Side-chain replacements in a minibinder against a Phenylobacterium response regulator

The target is a response regulator from Phenylobacterium sp., or possibly one domain of it: MSHRPVILLVDDDVTLLQAIAQILGAESFEVVLADQPNLATQFLNNLNVDLAIVDIFMPERDGVELIRDIKARRPDLPIIAMSGGWRSINPDTVLEMARALGAEAGLIKPFDRAALLATVHKALRDRTPSG

The starting design is a minibinder of 94 residues: MSVIEWAVSEIKKLGLSDAAIESFREVFEALSKKILNSKKGEKLFDPDDDEDIRMALRWMLYNADDISEENLEKAFKIAKKGLKRLFEIRDANQ

This is the structural model for those sequences.
């Protein structure tokens, strides 16, 4: 029996996590929510995660460190970065830096249902083992 | 010498690991290409806002876990000078 993709969502905005989880759940994905990096690490250690969606800007957390940790543990796990920007740095620039460090794709906040689903489906379709 | 080559050459003088130099190169180069392909007047970040530069530097030094405060300040000056020069080059070419 085919395994449902497991998607890890990491963002300190619980309302956004729940909204994304509702959209992805309607598409038959299994979704686990982490409102902090330590919980995300626990899921990565205990579940076969197929895709991570990570908020880059977390004022008291470092999304860079989480991306680093994910790539060290699971170099072939696709990562979608989310950002609304940071101070004067616009969201697209933040996502370009995240892509340079290994994120497969980016979502500029705010994004709609269609952008979310297109990005998730592409990341899952294009996944291959990284060297 | 291009700004990217200059910045990487200066970073190498700090004695960082090969991984730290490579992460600096990857992020600096991505920012460089984005700046040079942007339109005059388009703000991507503020190169005169030291906090913006320090945030970008955290991404550039992603793999530099034990950098000294002295080398961190040198890296900040290198990154700031390089990024400001890239905006000048963009503006001069448009």
């Amino acid at each position: 029996m085919s395994h449902r993709p497991v998607i890890l969502l990491v963002d300190d905005d619980v309302t956004l996590l729940q909204a994304i989880a509702q959209i992805l759940g309607a598409e038959s994905f299994e979704v686990v929510l982490a409102d902090q990096p330590n919980l995300a690490t626990q899921f990565l250690n205990n579940l076969n995660v197929d895709l991570a969606i990570v908020d880059i800007f977390m004022p008291e957390r470092d999304g860079v460190e989480l991306i680093r940790d994910i790539k060290a543990r699971r170099p072939d796990l696709p990562i979608i970065a989310m950002s609304g920007g940071w101070r004067s740095i616009n969201p697209d620039t933040v996502l370009e830096m995240a892509r340079a460090l290994g994120a497969e794709a980016g979502l500029i906040k705010p994004f709609d249902r269609a952008a979310l689903l297109a990005t998730v489906h592409k990341a899952l379709r294009d996944r291959t083992p990284s060297g | 010498m291009s700004v990217i080559e200059w910045a990487v050459s200066e970073i190498k003088k700090l004695g960082l690991s090969d991984a730290a130099i490579e992460s600096f190169r990857e992020v600096f180069e991505a920012l460089s290409k984005k700046i040079l392909n942007s339109k005059k007047g388009e703000k991507l970040f503020d190169p005169d806002d030291d906090e913006d530069i320090r945030m970008a530097l955290r991404w550039m030094l992603y793999n530099a876990d034990d950098i000294s405060e002295e080398n961190l300040e040198k890296a900040f000056k290198i990154a700031k000078k390089g990024l400001k020069r890239l905006f000048e080059i963009r503006d001069a070419n448009q």

Every structure and outcome described here is a computational prediction, and none has been measured in the laboratory.

The first variant changes Glu51 to Arg in the binder's third helix, where the glutamate rests against the target's Trp86 and Arg87. Predicted affinity falls sharply, and the starting design remains the incumbent. The variant cannot be placed on the target with confidence, so its contacts are unknown. A likely cause is repulsion, since the replacement puts a positive charge beside Arg87.

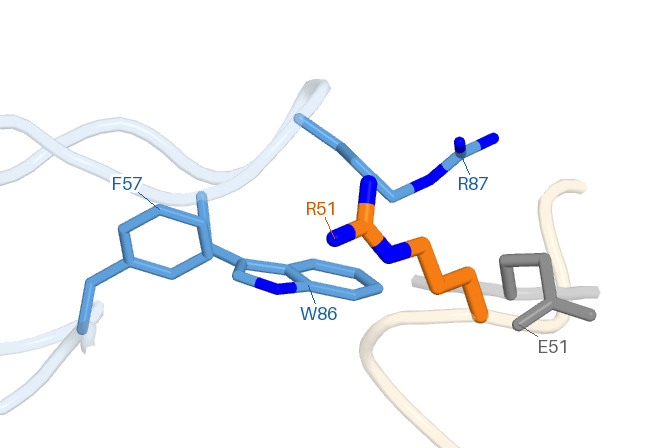
Glu51 to Arg, overlaid on the earlier design's pose, with the old side chain in gray, the new one in orange and the target's Phe57, Trp86 and Arg87 in blue. In every panel, a dashed line is a polar contact in that particular model; the text goes by what most predictions agree on, which may be fewer bonds.

Tyr62 to Val alters a loop residue that lies against the target's Val64, Arg68 and Leu101 and hydrogen bonds to Arg68 through its backbone. This variant is predicted to bind much more tightly and becomes the incumbent. Valine keeps the same partners and the same hydrogen bond, so the contacts alone do not explain the gain. Its compact, branched side chain may fit this largely nonpolar patch more easily than an aromatic ring.

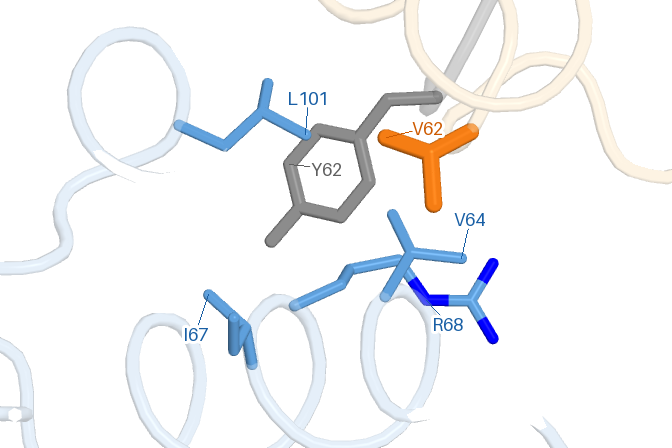
Tyr62 to Val, with the target's Val64, Ile67, Arg68 and Leu101.

At the same position, Val62 to Met puts a longer side chain where valine meets the target's Val64, Arg68 and Leu101. The replacement is predicted to diminish binding, and valine stays. Methionine reaches the same residues and preserves the backbone hydrogen bond, so it may pay for ordering a flexible chain without gaining a new partner.

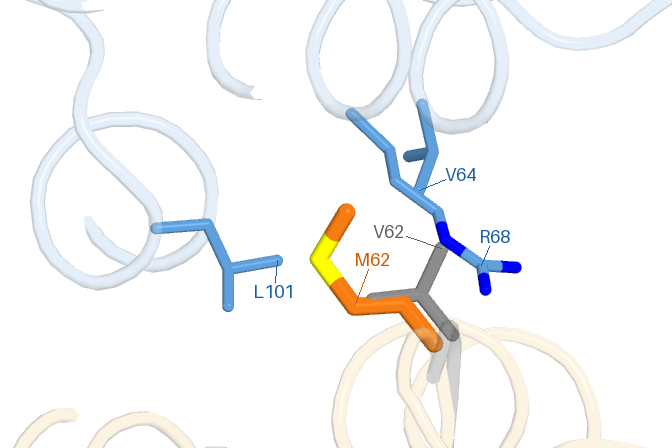
Val62 to Met, with the target's Val64, Arg68 and Leu101.

Phe45 to Tyr adds a hydroxyl to a loop residue whose ring leans on the target's Ile89. The variant is predicted to bind far more weakly than the incumbent and is set aside. Tyrosine still touches Ile89, which leaves the size of the loss unexplained. One possibility is that the hydroxyl sits where it has little room or no hydrogen-bonding partner.

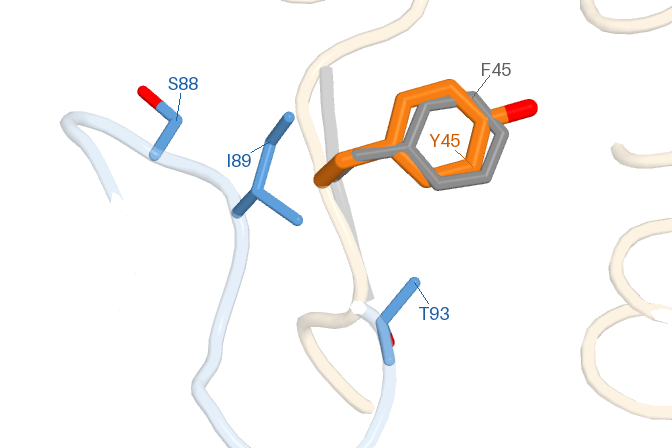
Phe45 to Tyr, beside the target's Ser88, Ile89 and Thr93.

Val62 to Ala shortens the loop side chain that contacts the target's Val64, Arg68 and Leu101. Predicted affinity falls, leaving the incumbent unchanged. Alanine retains the backbone hydrogen bond to Arg68 and the contact with Leu101, but it no longer packs against Val64 or Arg68. A lone methyl group is probably too small to cover the patch.

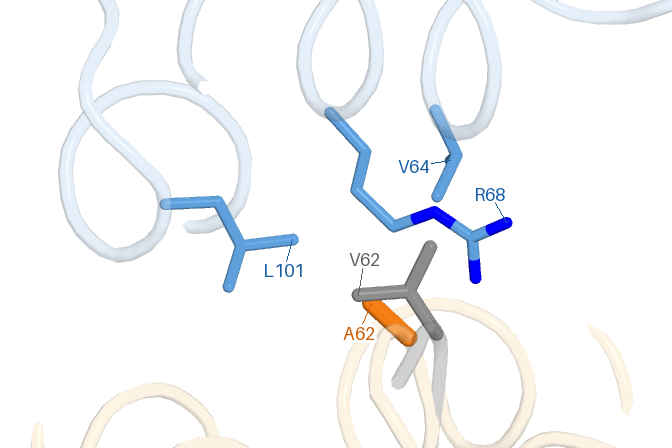
Val62 to Ala, with the target's Val64, Arg68 and Leu101.

Glu51 to Asp keeps the negative charge on the helix residue that lies along the target's Trp86 and Arg87, but shortens its reach. Predicted binding is essentially unchanged, and glutamate is retained. Aspartate touches both residues and adds a salt bridge to Arg87. Taken with the arginine variant, this suggests that the sign of the charge matters more here than the exact geometry of the pairing.

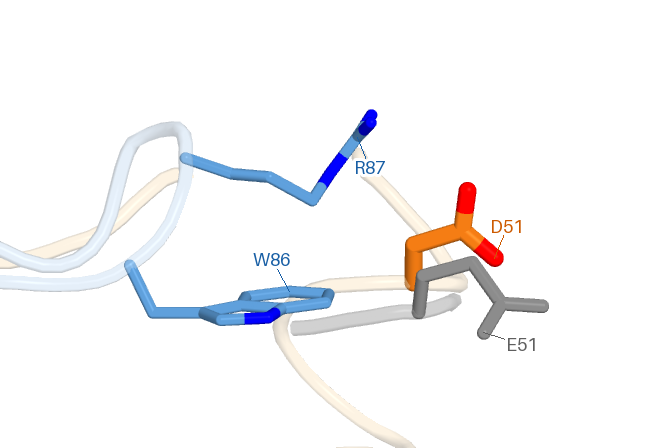
Glu51 to Asp, next to the target's Trp86 and Arg87.

Asp49 to Glu lengthens a loop residue that forms a salt bridge with the target's Arg87. Predicted affinity falls steeply, so aspartate stays. No reliable arrangement of the complex emerges for this variant. Because the charge is conserved, the loss may reflect a need for precise carboxylate placement, or a role for aspartate in shaping the binder's loop.

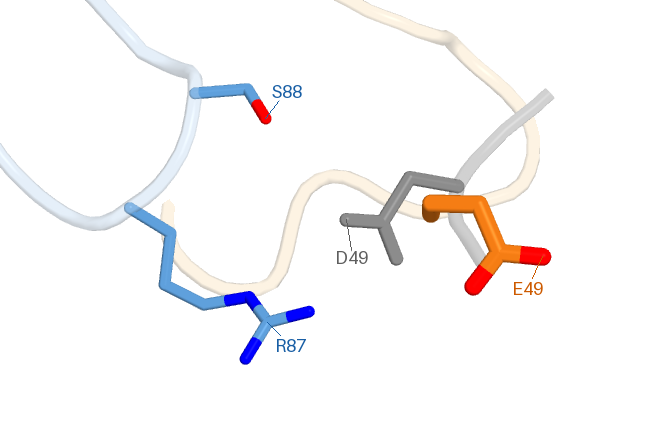
Asp49 to Glu, overlaid on the earlier design's pose, with the target's Arg87 and Ser88.

In the binder's second helix, Glu26 to Lys reverses the charge of a residue that only grazes the target's Ala100. The replacement is predicted to boost binding and joins Val62 in the incumbent. Lysine makes the same marginal contact, so direct interactions do not account for the gain. A longer-range electrostatic effect, perhaps involving the target's Glu96, is conceivable.

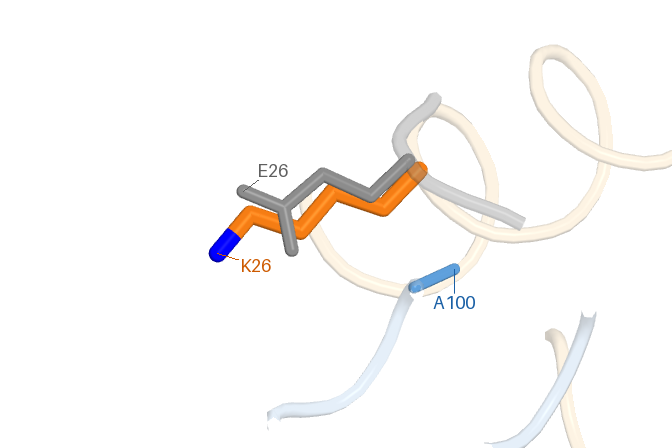
Glu26 to Lys, near the target's Ala100.

Trp59 to Phe reduces the size of an aromatic residue in the third helix, seated among the target's Ile56, Val64, Ile67, Met97, Ala98 and Leu101. Predicted affinity rises, and this variant takes over as the incumbent. Phenylalanine gives up the target's Ile67, picks up Phe57 and keeps the other partners, while the binder's Asp52 loses its salt bridge to the target's Arg87. The smaller ring may settle more comfortably into this hydrophobic pocket.

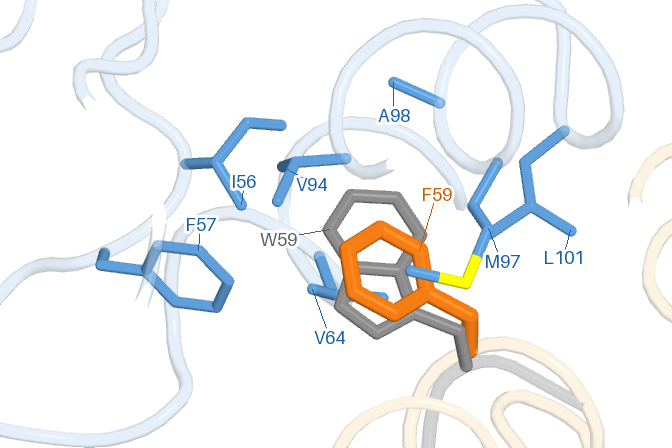
Trp59 to Phe, among the target's Ile56, Phe57, Val64, Val94, Met97, Ala98 and Leu101.

A turn earlier in that helix, Ala56 to Met enlarges a residue that scarcely reaches the target's Met97. The variant is predicted to bind about as well as the incumbent and is not adopted. Methionine packs against the target's Ile89 and Met97, and the binder's Asp52 regains its salt bridge. However, the binder's Phe59 loses contact with the target's Ala98, and the binder's Asp65 comes close to the like-charged Glu65 of the target. These gains and costs may cancel.

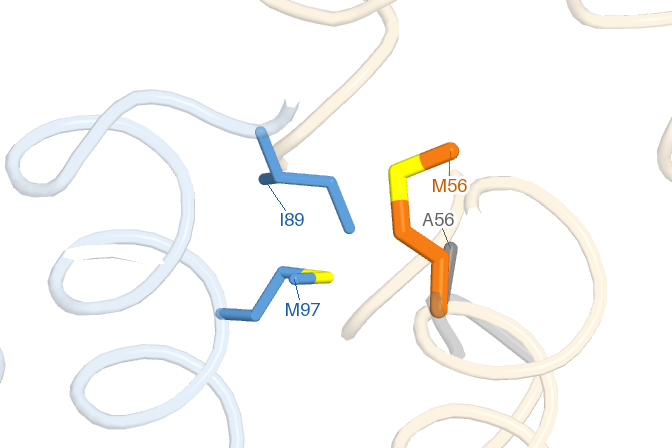
Ala56 to Met, with the target's Ile89 and Met97.

Arg58 to Lys exchanges basic residues in the third helix, where the incumbent's arginine only brushes the target's Asp62 and Val64. Predicted affinity holds steady, and arginine remains. Lysine lies against Asp62 and forms a salt bridge with it, but the attraction may do little more than repay the cost of removing water from the two charges.

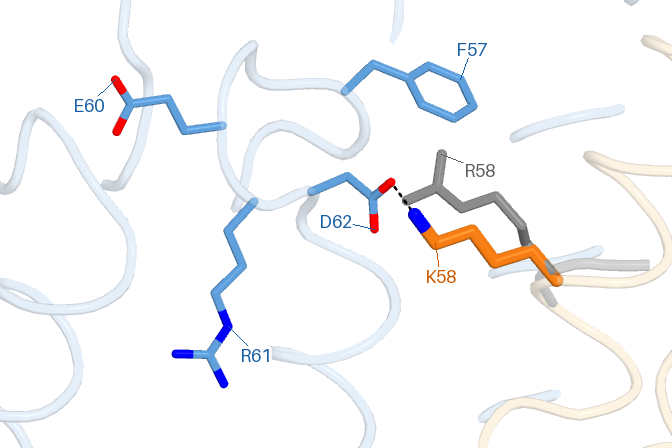
Arg58 to Lys, with the target's Phe57, Glu60, Arg61 and Asp62.

Leu31 to Lys introduces a charge in the second helix, where leucine sits against the target's Met97. Binding is predicted to be much weaker, and the replacement is dropped. The modelled complex is too uncertain to assign contacts. Lysine probably removes a hydrophobic contact while bringing a charged group to a surface that cannot compensate for it.

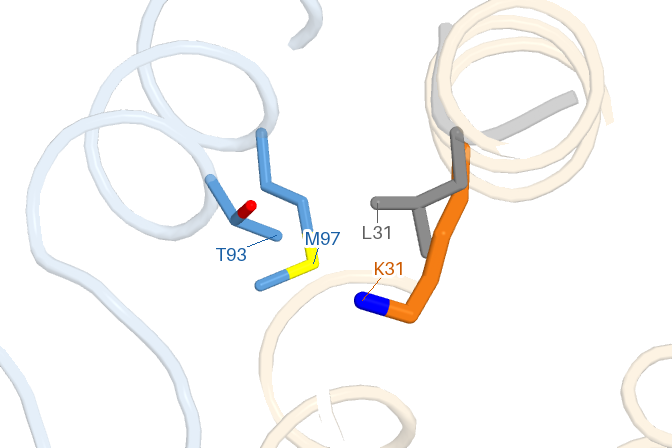
Leu31 to Lys, near the target's Thr93 and Met97.

Lys34 to His changes a second-helix residue that runs along the target's Asp92, Thr93 and Glu96 and forms a salt bridge with Asp92. There is little change in predicted binding, so lysine is kept. Histidine loses Asp92, still touches Thr93 and Glu96, and hydrogen bonds to Thr93. Elsewhere in the binder, the Leu44 backbone and the Phe45 side chain also engage that threonine, and Asp52 recovers its salt bridge. One set of interactions appears to substitute for another.

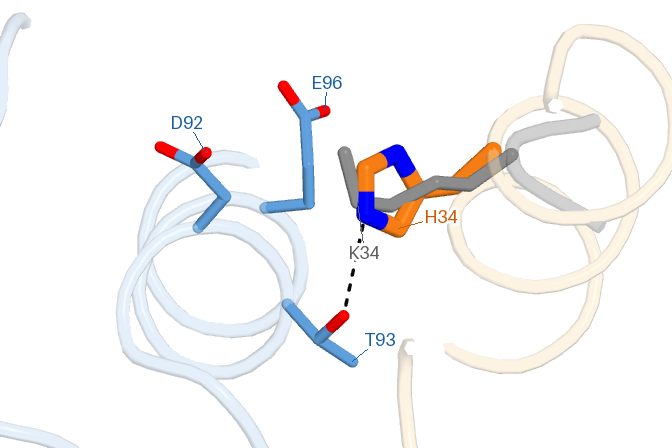
Lys34 to His, with the target's Asp92, Thr93 and Glu96.

Asp65 to Ser removes the charge from a binder loop residue that makes a salt bridge with the target's Arg68. Predicted affinity stays about level, and the incumbent stands. Serine has only a glancing contact with Arg68, which suggests that the salt bridge contributes little on balance.

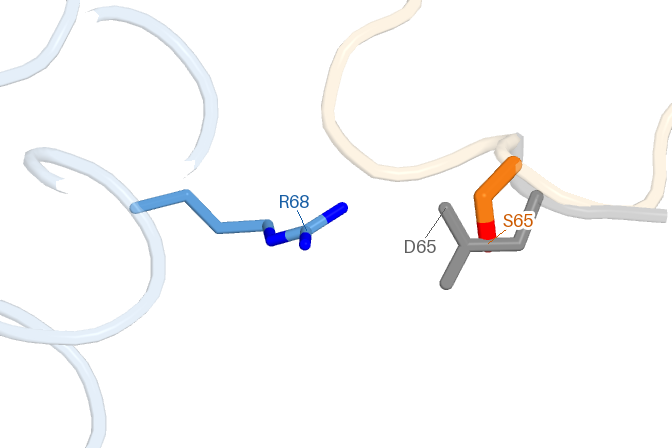
Asp65 to Ser, beside the target's Arg68.

Val27 to Trp places a large aromatic group in the second helix, where valine meets the target's Met97 and Leu101. The replacement is predicted to diminish binding greatly and is not carried forward. The variant has no dependable position on the target. Most likely the indole ring is too bulky for the space between the binder and target helices.

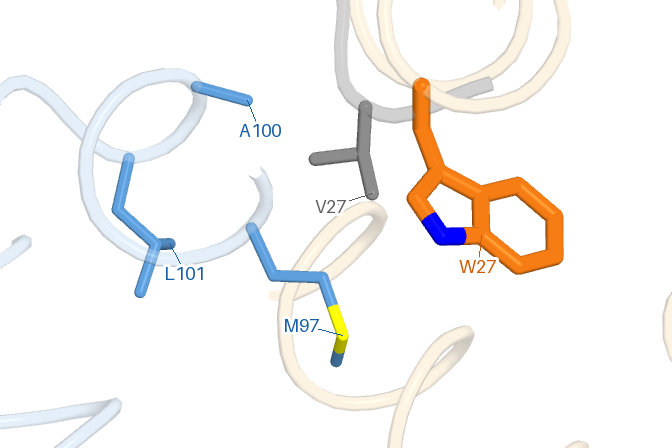
Val27 to Trp, with the target's Met97, Ala100 and Leu101.

Lys43 to Gln neutralizes a loop residue whose backbone hydrogen bonds to the target's Asn90. The variant is predicted to bind much as the incumbent does, and lysine stays. Glutamine makes no consistent contact with the target, so neither the charge nor this hydrogen bond seems essential.

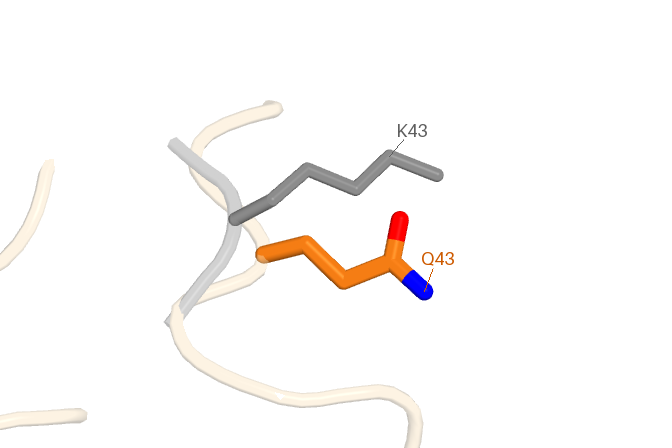
Lys43 to Gln, with no target residue close enough to be drawn.

Val27 to Leu extends by one carbon the side chain that rests on the target's Met97 and Leu101. Predicted affinity falls, and valine is retained. Leucine keeps Met97 but trades Leu101 for Ala100, and the binder's Phe59 loses its contact with the target's Ala98. As with tryptophan, though less severely, the added bulk may keep the helices from seating closely.

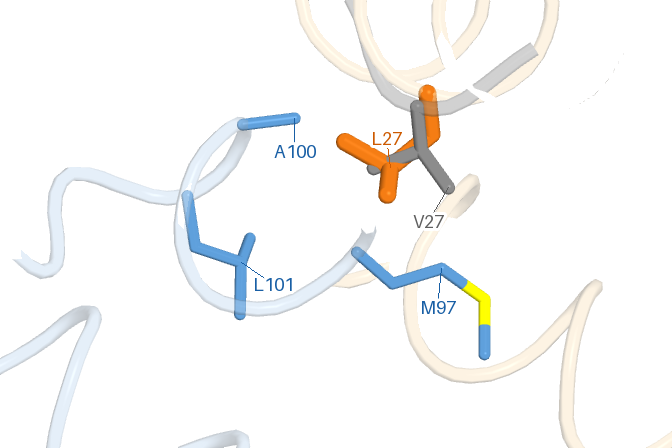
Val27 to Leu, with the target's Met97, Ala100 and Leu101.

Asp52 to Ser alters a third-helix residue that touches the target's Ser88 and Ile89 and hydrogen bonds to the Ser88 backbone. Predicted binding hardly moves, so aspartate remains. Serine preserves that hydrogen bond and the Ile89 contact, and it makes a further hydrogen bond to Ser88. The backbone of the binder's Asp46 also bonds to Ser88, and the binder's Ala56 settles against the target's Met97. A small hydrogen-bonding side chain seems sufficient here, with or without a charge.

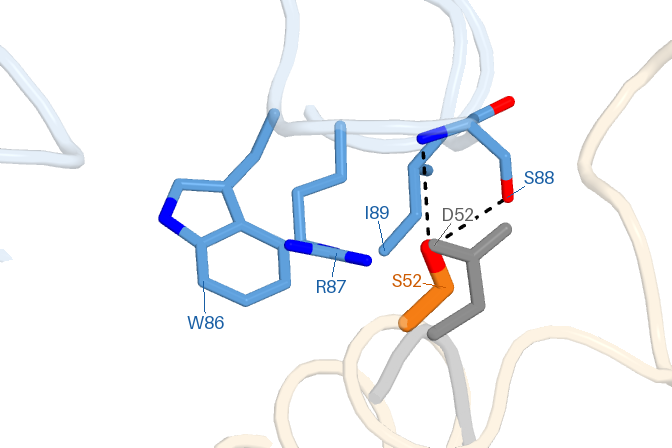
Asp52 to Ser, along the target's Trp86, Arg87, Ser88 and Ile89.

Val62 to Trp enlarges the loop residue that, in the incumbent, contacts the target's Val64, Glu65, Arg68 and Leu101. This variant is predicted to bind far more weakly and is rejected. Tryptophan keeps Arg68, Leu101 and the backbone hydrogen bond to Arg68, but it leaves Val64 and Glu65 and reaches the target's Ile67. Together with the tyrosine, methionine and alanine results, this points to a site suited to a compact side chain of moderate size.

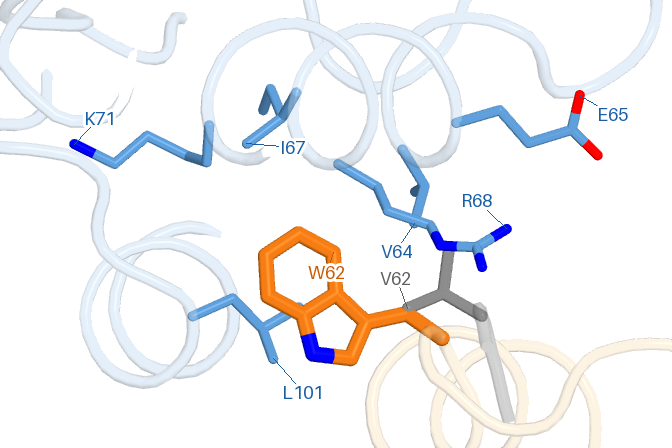
Val62 to Trp, with the target's Val64, Glu65, Ile67, Arg68, Lys71 and Leu101.

The best design overall combines Glu26 to Lys, Trp59 to Phe and Tyr62 to Val. It has a confidently modelled interface and is predicted to bind much more tightly than the starting design. Its sequence is: MSVIEWAVSEIKKLGLSDAAIESFRKVFEALSKKILNSKKGEKLFDPDDDEDIRMALRFMLVNADDISEENLEKAFKIAKKGLKRLFEIRDANQ

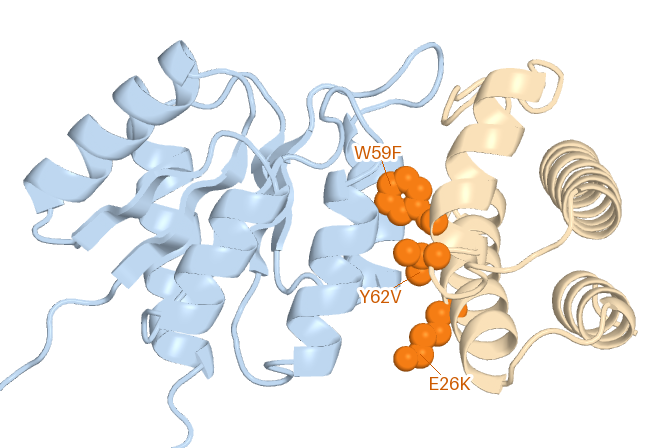
The whole final complex, with the target in pale blue, the binder in pale orange and the side chains that differ from the start as orange spheres.

The predictions favor a binder that covers the target's hydrophobic surface around Val64, Met97 and Leu101 with closely sized nonpolar side chains. On the binder, this means phenylalanine in preference to tryptophan at position 59, valine at 27 and 62, and leucine at 31. Extra bulk at 27 or 62, alanine at 62 and lysine at 31 all lower predicted affinity. At the rim, binder position 26 does better with lysine than with glutamate, for reasons the contacts leave open.

Along the target's loop from Trp86 to Asn90, the predictions favor the binder's Phe45 against the target's Ile89, and the binder's Asp49 with either acidic residue at 51 beside the target's Arg87. Tyrosine at 45, glutamate at 49 and arginine at 51 are strongly disfavored, conservative though the first two appear. The binder's Met55 and the backbone of its Leu44 also meet this loop, but neither position is varied. Binder positions 34, 43, 52, 56, 58 and 65 each tolerate the replacement tried, and an extra salt bridge or hydrogen bond brings no clear gain in these variants. What the predictions reward most is a snug hydrophobic fit, with the acidic partners of the target's Arg87 at binder positions 49 and 51 left in place.